An arginine in a loop of the target, a DUF559 domain-containing protein from Actinomycetota, marked the site where a 69-residue minibinder laid down a helix and a strand. All structures here were computer models, and every effect on binding was predicted from their interfaces, not measured.

Target sequence: MSTLPTRRDAAPSLAAYLRDNAHAFTRAQLLGGWSRHQLDVSLSMRTVVRLLPDVYASADHVHNAVVKGDALNLWAPRGLVTGRLALHLYSSELPTPITAHLVVPHGDRMDAPPGIRVHQTGPLGQSCAPQAVRCTTPERALLDAWRYAVPRDRRDLLYEALWSRVCTWRQLRREAARAPRVAGRRDLERVLGWFAGGATSPLEVRAQYETFADARFRDFEWQVDLGLGSRRATADMLHRRAMLVVELDGERYHSSRKDLIDDRNRDVDLAAAGYLTVRLGWDDVVRRPQWCRERLLSIIAARLERHGRS

Starting binder sequence: MTEEEKKKIEKKAREIVEAQGMKVTVNVDKDAKPNVAILLHKLEFLAKLNPGKSLSFIYRGLKGVIEPK

Computed backbone of the complex, before any changes:
């Protein structure tokens, strides 16, 4: 059972079938459903392309991530897709990479074309198949993405992957601890240490140690229990003199009905006590960090002027 | 997708994976719309290349585990 099933309806052309099915196929798979002449015509018309030796797809899908993952699986059947391509296959909101990374057993020599990097490794370990593409586990894929990334891109990559919940920071830490060599290990362990100390979310870690890390923000207290009659009175950020609470409010981490009701109740309690509550989200912190900084400093200045005979 | 269609997919998946000496558990989302031919081909591929090891998979609203008997 290794050929594509035939349909009882009028059979589609090979080019149409591949266009309508964003996957990659071997020559043998295609010749199970179409003639050699039909394949040759599609190749000469360039409606079907050979992505890798013995691997074909529609020309319309040459940049499709699932098709690329399929092609790598067919081309290197003993290998696993890893790194950013695997991360995208686990979570489609993560960006597709230009370069695909593949791990293979020792001795599996591959003549990789441009855009594919093959890494020989010892035992490949456990695998998963997001989108039915055979990949390393999420935590290994994230570790590999870190390892192969340009150093200046590593932290953003890490925060985005953890924000998308492909794995937890604890799973990543366990995977890193088992690895004999990790490029950028010191910086990785520093960032993971921030999660261990804060134990909340990638948004909060990014805000505390990146966005609002400079001296202008040193008067903020982090993760403060205000004790204002609510069991959930922990503020993400507090400027005590300005009576300003900043909540780092990620929809991904606060989407339950109970969470929304608790947030409203806390806002009322804080207002009754004279606090201003400002909410910043992931998109705010990531896409407009300078706006976030400037806005908070402006609010602090205004509130200190209003309250501030001290 | 109907309950009958769901059971048919699960049965075909089991037959293909068991032919490779493995077993499979498949959970089909009510809103799943898989291309069944491509799914079955991919399950065969995954089972052939993971002897003796468990593999979880997700494909177009189907989730499952292929594992040793």
């Amino acid at each position: 059972m290794s050929t594509l099933p035939t349909r009882r309806d009028a059979a589609p052309s090979l080019a149409a079938y591949l266009r309508d099915n964003a996957h990659a196929f071997t020559r043998a798979q295609l010749l199970g459903g179409w003639s050699r002449h039909q394949l040759d015509v599609s190749l000469s018309m360039r409606t079907v392309v050979r992505l890798l030796p013995d691997v074909y797809a529609s020309a319309d899908h040459v940049h499709n991530a699932v098709v690329k993952g399929d092609a790598l699986n067919l081309w290197a059947p003993r290998g696993l897709v890893t790194g950013r391509l695997a991360l995208h296959l686990y979570s489609s909101e993560l960006p597709t990479p230009i370069t695909a990374h593949l791990v293979v057993p020792h001795g599996d020599r591959m003549d990789a074309p441009p855009g594919i990097r093959v890494h020989q490794t010892g035992p490949l370990g456990q695998s998963c198949a997001p989108q039915a593409v055979r990949c390393t586990t999420p935590e290994r894929a994230l570790l590999d993405a870190w390892r192969y990334a340009v150093p200046r891109d590593r932290r953003d990559l890490l925060y985005e992957a953890l924000w998308s919940r492909v794995c937890t920071w604890r799973q990543l830490r366990r995977e890193a601890a088992r690895a004999p060599r990790v490029a950028g290990r010191r910086d990785l362990e520093r960032v993971l240490g921030w999660f261990a100390g804060g134990a909340t979310s990638p948004l909060e870690v990014r805000a505390q140690y990146e966005t609002f890390a400079d001296a202008r923000f040193r008067d903020f207290e982090w993760q403060v229990d205000l004790g204002l009659g609510s069991r959930r009175a922990t503020a993400d950020m507090l400027h005590r003199r300005a009576m300003l609470v900043v909540e780092l409010d990620g929809e991904r981490y606060h989407s339950s009905r109970k969470d929304l009701i608790d947030d409203r109740n806390r806002d009322v309690d804080l207002a009754a006590a004279g606090y201003l509550t400002v909410r910043l989200g992931w998109d705010d912190v990531v896409r407009r960090p300078q706006w976030c900084r400037e806005r908070l400093l402006s609010i602090i200045a205004a509130r200190l002027e209003r309250h501030g005979r001290s | 997708m109907t309950e009958e269609e769901k059971k048919k997919i699960e049965k075909k998946a089991r037959e293909i994976v068991e032919a490779q000496g493995m077993k499979v558990t498949v959970n089909v989302d009510k809103d799943a719309k898989p291309n069944v031919a491509i799914l079955l081909h991919k399950l065969e591929f995954l089972a052939k290349l993971n002897p003796g090891k468990s593999l979880s998979f997700i494909y177009r609203g189907l989730k499952g585990v292929i594992e040793p008997k």

That arginine, R134, met binder residues L46, L49 and N50 at the end of the second helix. Earlier turns of the helix faced target N21, H23 and D70, while the binder's second strand paired with the target backbone at A129, Q131 and A132. Each candidate was made from the best design so far and compared with it.

The first candidate carried A37L, enlarging a helix alanine that rested against target P5. It scored below the starting design. The leucine still touched P5, and the binder added contacts from H41 to target L4 and from K42 to the backbone of target A132, so the contacts did not explain the decline.

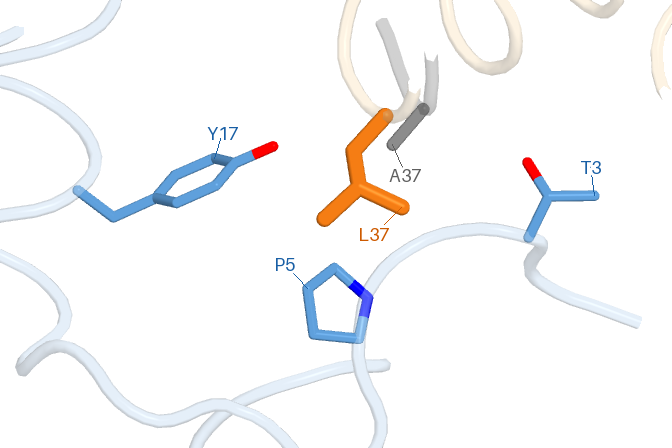
A37L near target T3, P5 and Y17, with the old side chain in gray, the new one in orange and target residues in blue. Here and below, any dashes link polar atoms that lie close in one sampled model; the discussion ignores those that don't recur across predictions.

I58M changed a strand residue whose backbone hydrogen-bonded to that of target A129, Q131 and A132. This candidate scored above the start and became the best design so far. Methionine made the same backbone bonds and no new contact, leaving the source of the gain unclear.

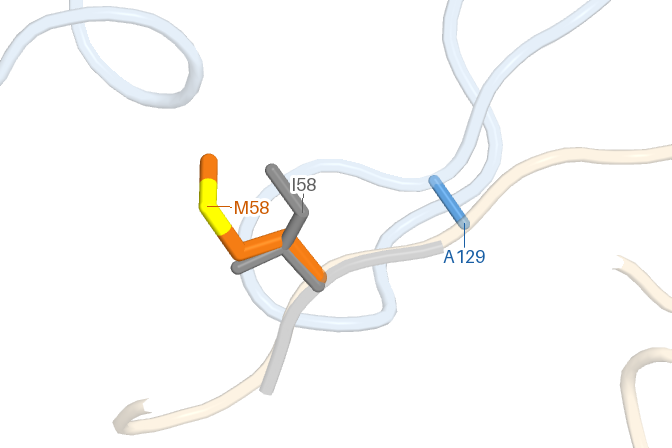
I58M beside target A129.

I38A and K42Q were made together in the helix. Binder I38 had lain against target N21, H23 and F25, while K42 had touched target H23 and A132 and formed a salt bridge with D70. The pair scored far below the best design so far, and the binder could not be placed reliably on the target. Lost nonpolar bulk and lost positive charge were both plausible causes, but their effects could not be separated.

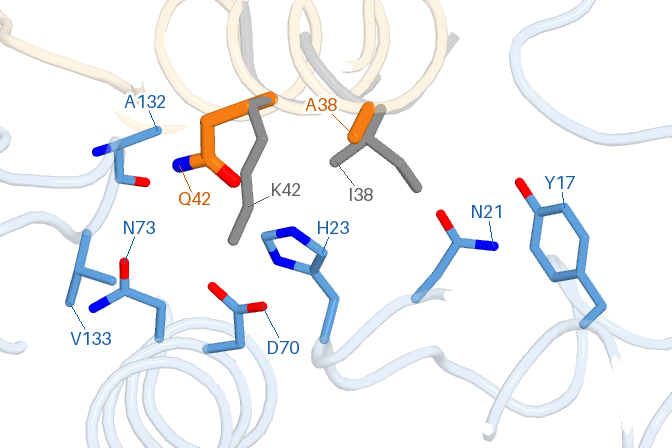
I38A and K42Q laid onto the earlier design's pose, near target N21, H23, D70 and A132.

The next candidate replaced the same isoleucine and salt-bridging lysine, this time with I38S and K42I. It too came in far below the I58M design, with no dependable binding pose. A small polar residue now occupied a packing position and a hydrocarbon replaced the partner of target D70, and either mismatch could have been responsible.

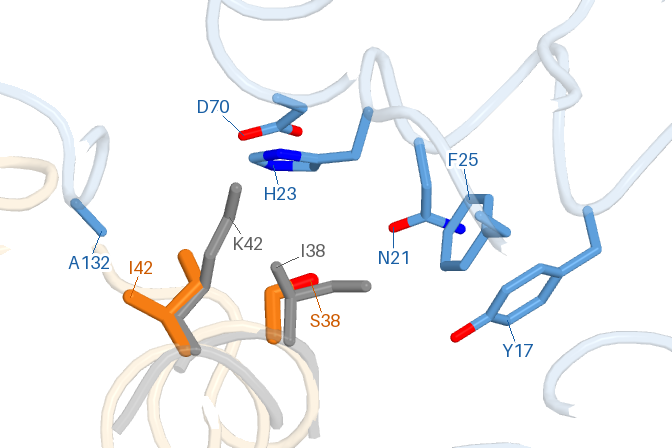
I38S and K42I superimposed on the earlier design's pose, with target N21, H23, F25 and D70.

H41E put an acid in place of a helix histidine that lay against target T3 in the I58M design. The candidate scored about level with that design and was not kept. The glutamate only grazed target Q29, suggesting that this position contributed little with either side chain.

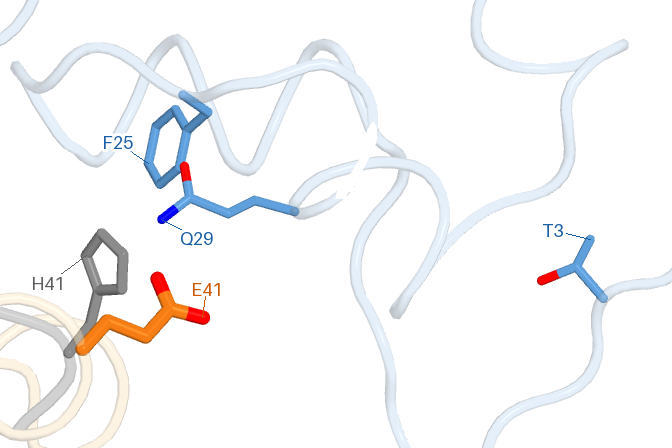
H41E with target T3, F25 and Q29.

In the strand, Y59I replaced a tyrosine that hydrogen-bonded to target H23 and leaned on both H23 and A132. The result fell far below the best design so far, and its position on the target was uncertain. Isoleucine has neither the flat ring nor the hydroxyl of tyrosine, and probably could not span the same surface.

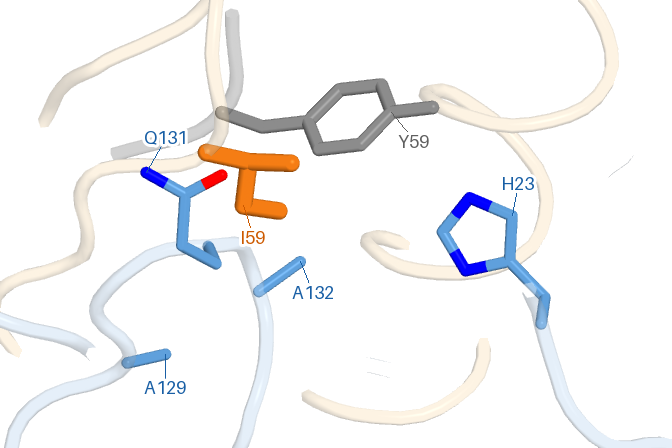
Y59I laid onto the earlier design's pose, near target H23, Q131 and A132.

I38K introduced a charge where the binder's isoleucine met target N21, H23 and F25. On its own, this substitution scored far below the I58M design. No reliable pose emerged even though binder K42 was intact, so position 38 mattered in its own right. A likely reason was the cost of drawing a charged group out of water and into a spot suited to nonpolar packing.

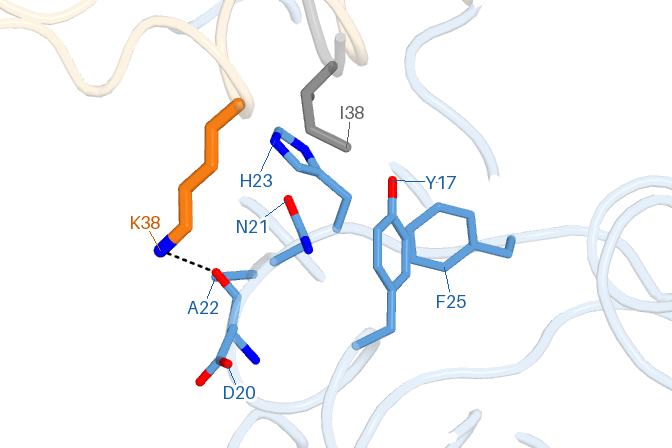
I38K among target Y17, N21, H23 and F25.

L49A shortened a leucine near the end of the helix that touched target P77. The candidate scored above the best design so far, and L49A was carried forward with I58M. The alanine sat against target R134 and hydrogen-bonded to it through its backbone, and binder L55 also reached the arginine. Meanwhile, target H23 lost its contact with binder K42 and its hydrogen bond with binder Y59. The smaller side chain may have let R134 settle more closely against the helix and strand.

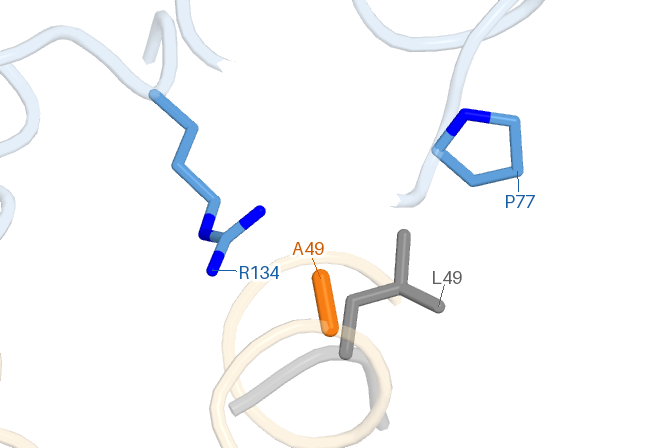
L49A with target P77 and R134.

N35Y and K42W brought aromatic rings to two polar binder positions: the loop asparagine had hydrogen-bonded to target N21, and the lysine had paired with target D70 and touched A132. Together they scored far below the design carrying I58M and L49A. The models gave no trustworthy pose. Lost polar pairing or crowding by the rings could have accounted for this, though neither substitution could be singled out.

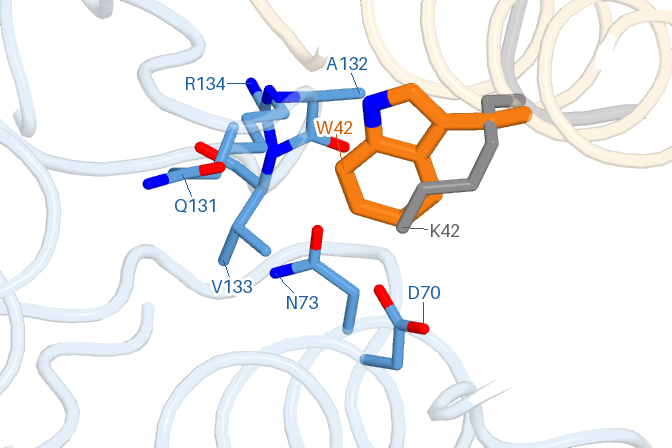
K42W superimposed on the earlier design's pose, near target D70, N73, A132 and R134.

K42Y changed only the lysine that lay on target A132 and bridged to D70. This candidate also landed far below the best design so far and could not be positioned with confidence. Every replacement tried at 42 had removed the positive charge, and this one showed that a change there was enough to do the damage. The salt bridge was therefore a likely anchor, although the bulk of the ring may have added to the harm.

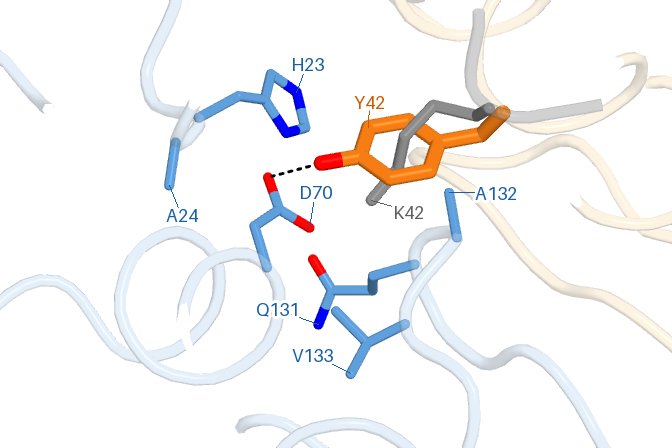
K42Y with target H23, D70 and A132.

L55V trimmed a strand leucine that spread across target S127, C128, A129 and R134. It scored roughly even with the best design so far, and leucine stayed. Valine touched only C128 of that group, but binder F45 and N50 now pressed against target R134, perhaps making up for the shorter reach.

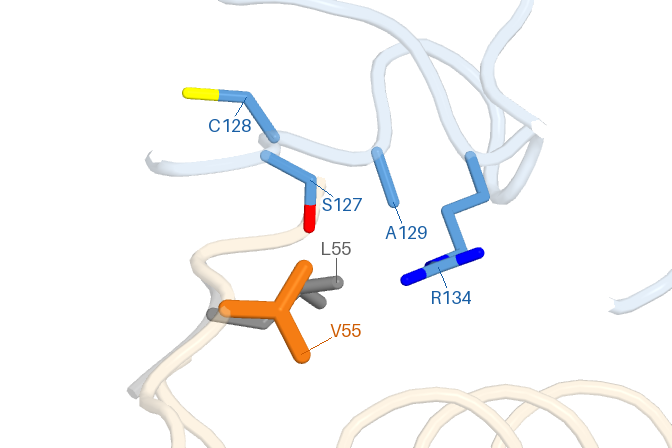
L55V beside target S127, C128, A129 and R134.

Y59I was then tested with L49A present, where the tyrosine still touched target H23 and A132 but no longer made its hydrogen bond. Again it scored far below the best design so far, without a reliable pose. Since that bond was already absent, the ring's packing seemed the more important part of the tyrosine's role.

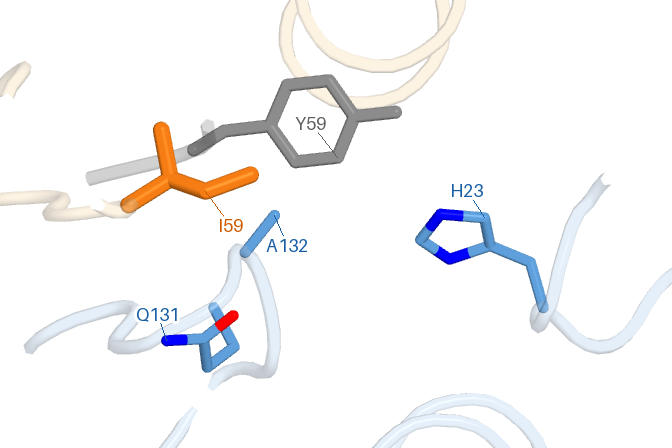
Y59I near target H23, Q131 and A132.

Another candidate combined L46F, at a helix leucine touching target A129 and R134, with R60L, at a loop arginine that had no lasting target contact. It scored below the best design so far. Phenylalanine kept the leucine's partners and added target A132, while L60 remained unengaged. Binder F45 reached target R134 and Y59 regained its bond to target H23, but binder L55 lost touch with R134. The larger ring may have disturbed the fit around that arginine, though an effect of R60L could not be excluded.

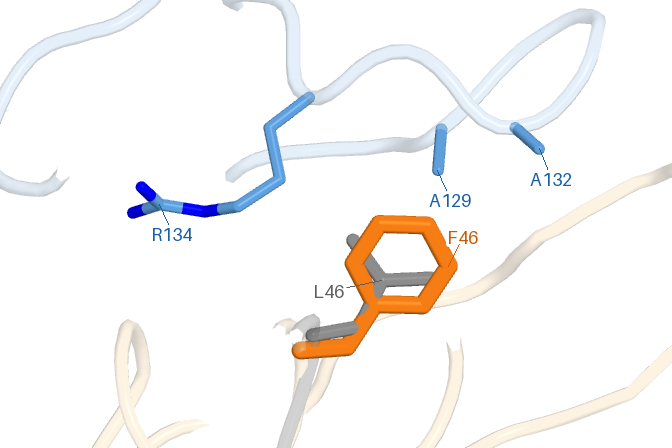
L46F with target A129, A132 and R134.

P51K and M58S changed a loop proline with no persistent target contact and the strand methionine whose backbone paired with target A129, Q131 and A132. The combination scored above the best design so far, and both substitutions were kept alongside L49A. Serine preserved the pairing and added a hydrogen bond to the backbone of target Q131, while K51 found no stable partner. The new bond offered a plausible explanation, but replacing proline could also have eased the binder's loop, so the gain belonged to the pair.

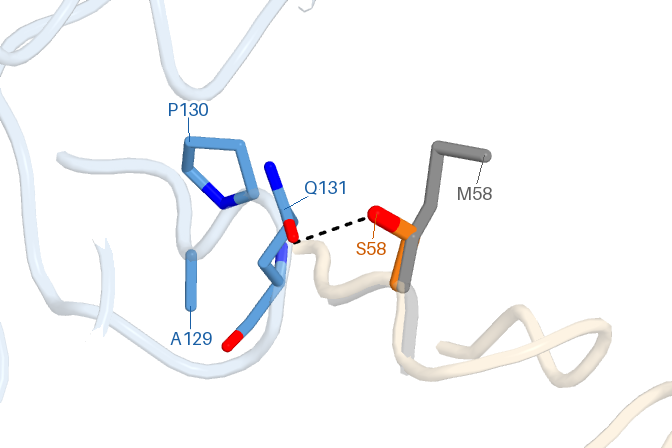
M58S beside target A129, P130 and Q131.

A37Y and N50W placed large rings at opposite ends of the helix. The alanine had only brushed target T3, whereas the asparagine had hydrogen-bonded to target S127 and R134. This candidate scored far below the design carrying L49A, P51K and M58S. Tyrosine reached target P5 and Y17, and tryptophan lay against target L80, S127 and R134, but the asparagine's bonds vanished and binder A49 and L55 no longer nestled against R134. The added surface apparently could not replace that fit, although the share of each substitution was unknown.

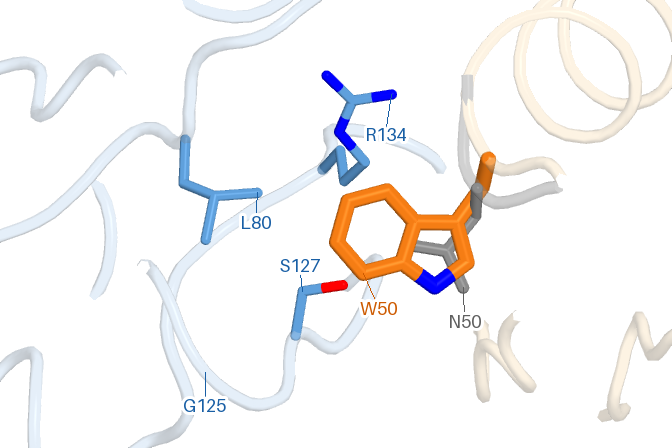
N50W among target L80, G125, S127 and R134.

L55E put a carboxylate where the binder's leucine covered target S127, C128, A129 and R134. It scored on a par with the best design so far and was not adopted. Glutamate formed a salt bridge with R134 and a hydrogen bond to S127, but gave up A129. The hydrogen bonds from binder A49 to target R134 and from binder N50 to target S127 also disappeared, so gains and losses may have cancelled.

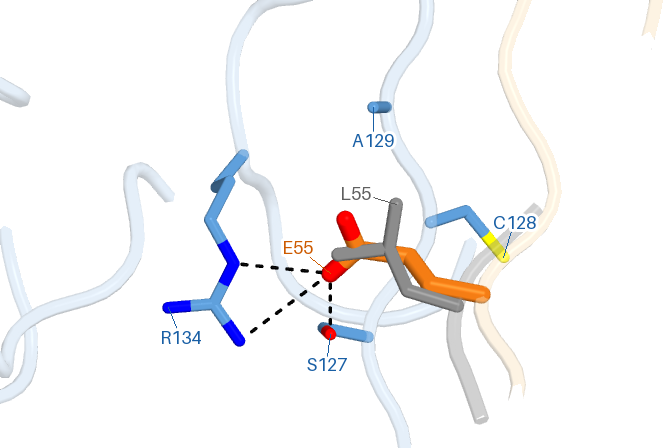
L55E with target S127, C128, A129 and R134.

I38R exchanged the helix isoleucine, then resting on target N21 and H23, for a long basic residue. The candidate scored far below the best design so far. Arginine lay against target H23 and F25 and hydrogen-bonded to the backbone of A24, but the N21 contact was lost, as was that between binder L55 and target R134. As with lysine, a long charged side chain appeared to suit this patch poorly, even when it found a polar partner.

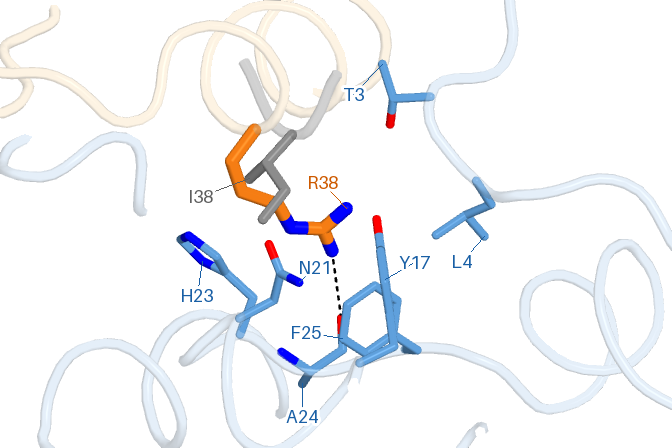
I38R near target N21, H23, A24 and F25.

The best design overall carried L49A, P51K and I58S, the last reached by way of methionine. It scored far above the start, and its interface was predicted with confidence.

Final binder sequence: MTEEEKKKIEKKAREIVEAQGMKVTVNVDKDAKPNVAILLHKLEFLAKANKGKSLSFSYRGLKGVIEPK

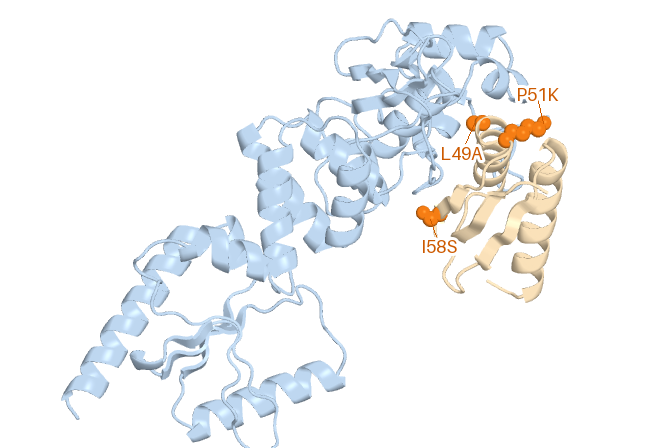
The whole final complex, with the target in pale blue, the binder in pale orange and the side chains that differ from the start as orange spheres.

Against this target, the predictions favored a binder with nonpolar isoleucine at 38 against target N21 and H23, lysine at 42 opposite target D70, and a tyrosine ring at 59 on target A132. Binder positions 56 and 58 supplied backbone pairing, with serine at 58 offering a further hydrogen bond. Around target R134, the preferred arrangement was leucine at 46, a small residue at 49 and hydrogen-bonding asparagine at 50, while position 55 accepted leucine, valine or glutamate. The predictions argued against positive charge at 38, loss of the lysine at 42 and loss of the ring at 59. Added bulk was also disfavored at 37 and, on the weaker evidence of paired substitutions, at 46 and 50.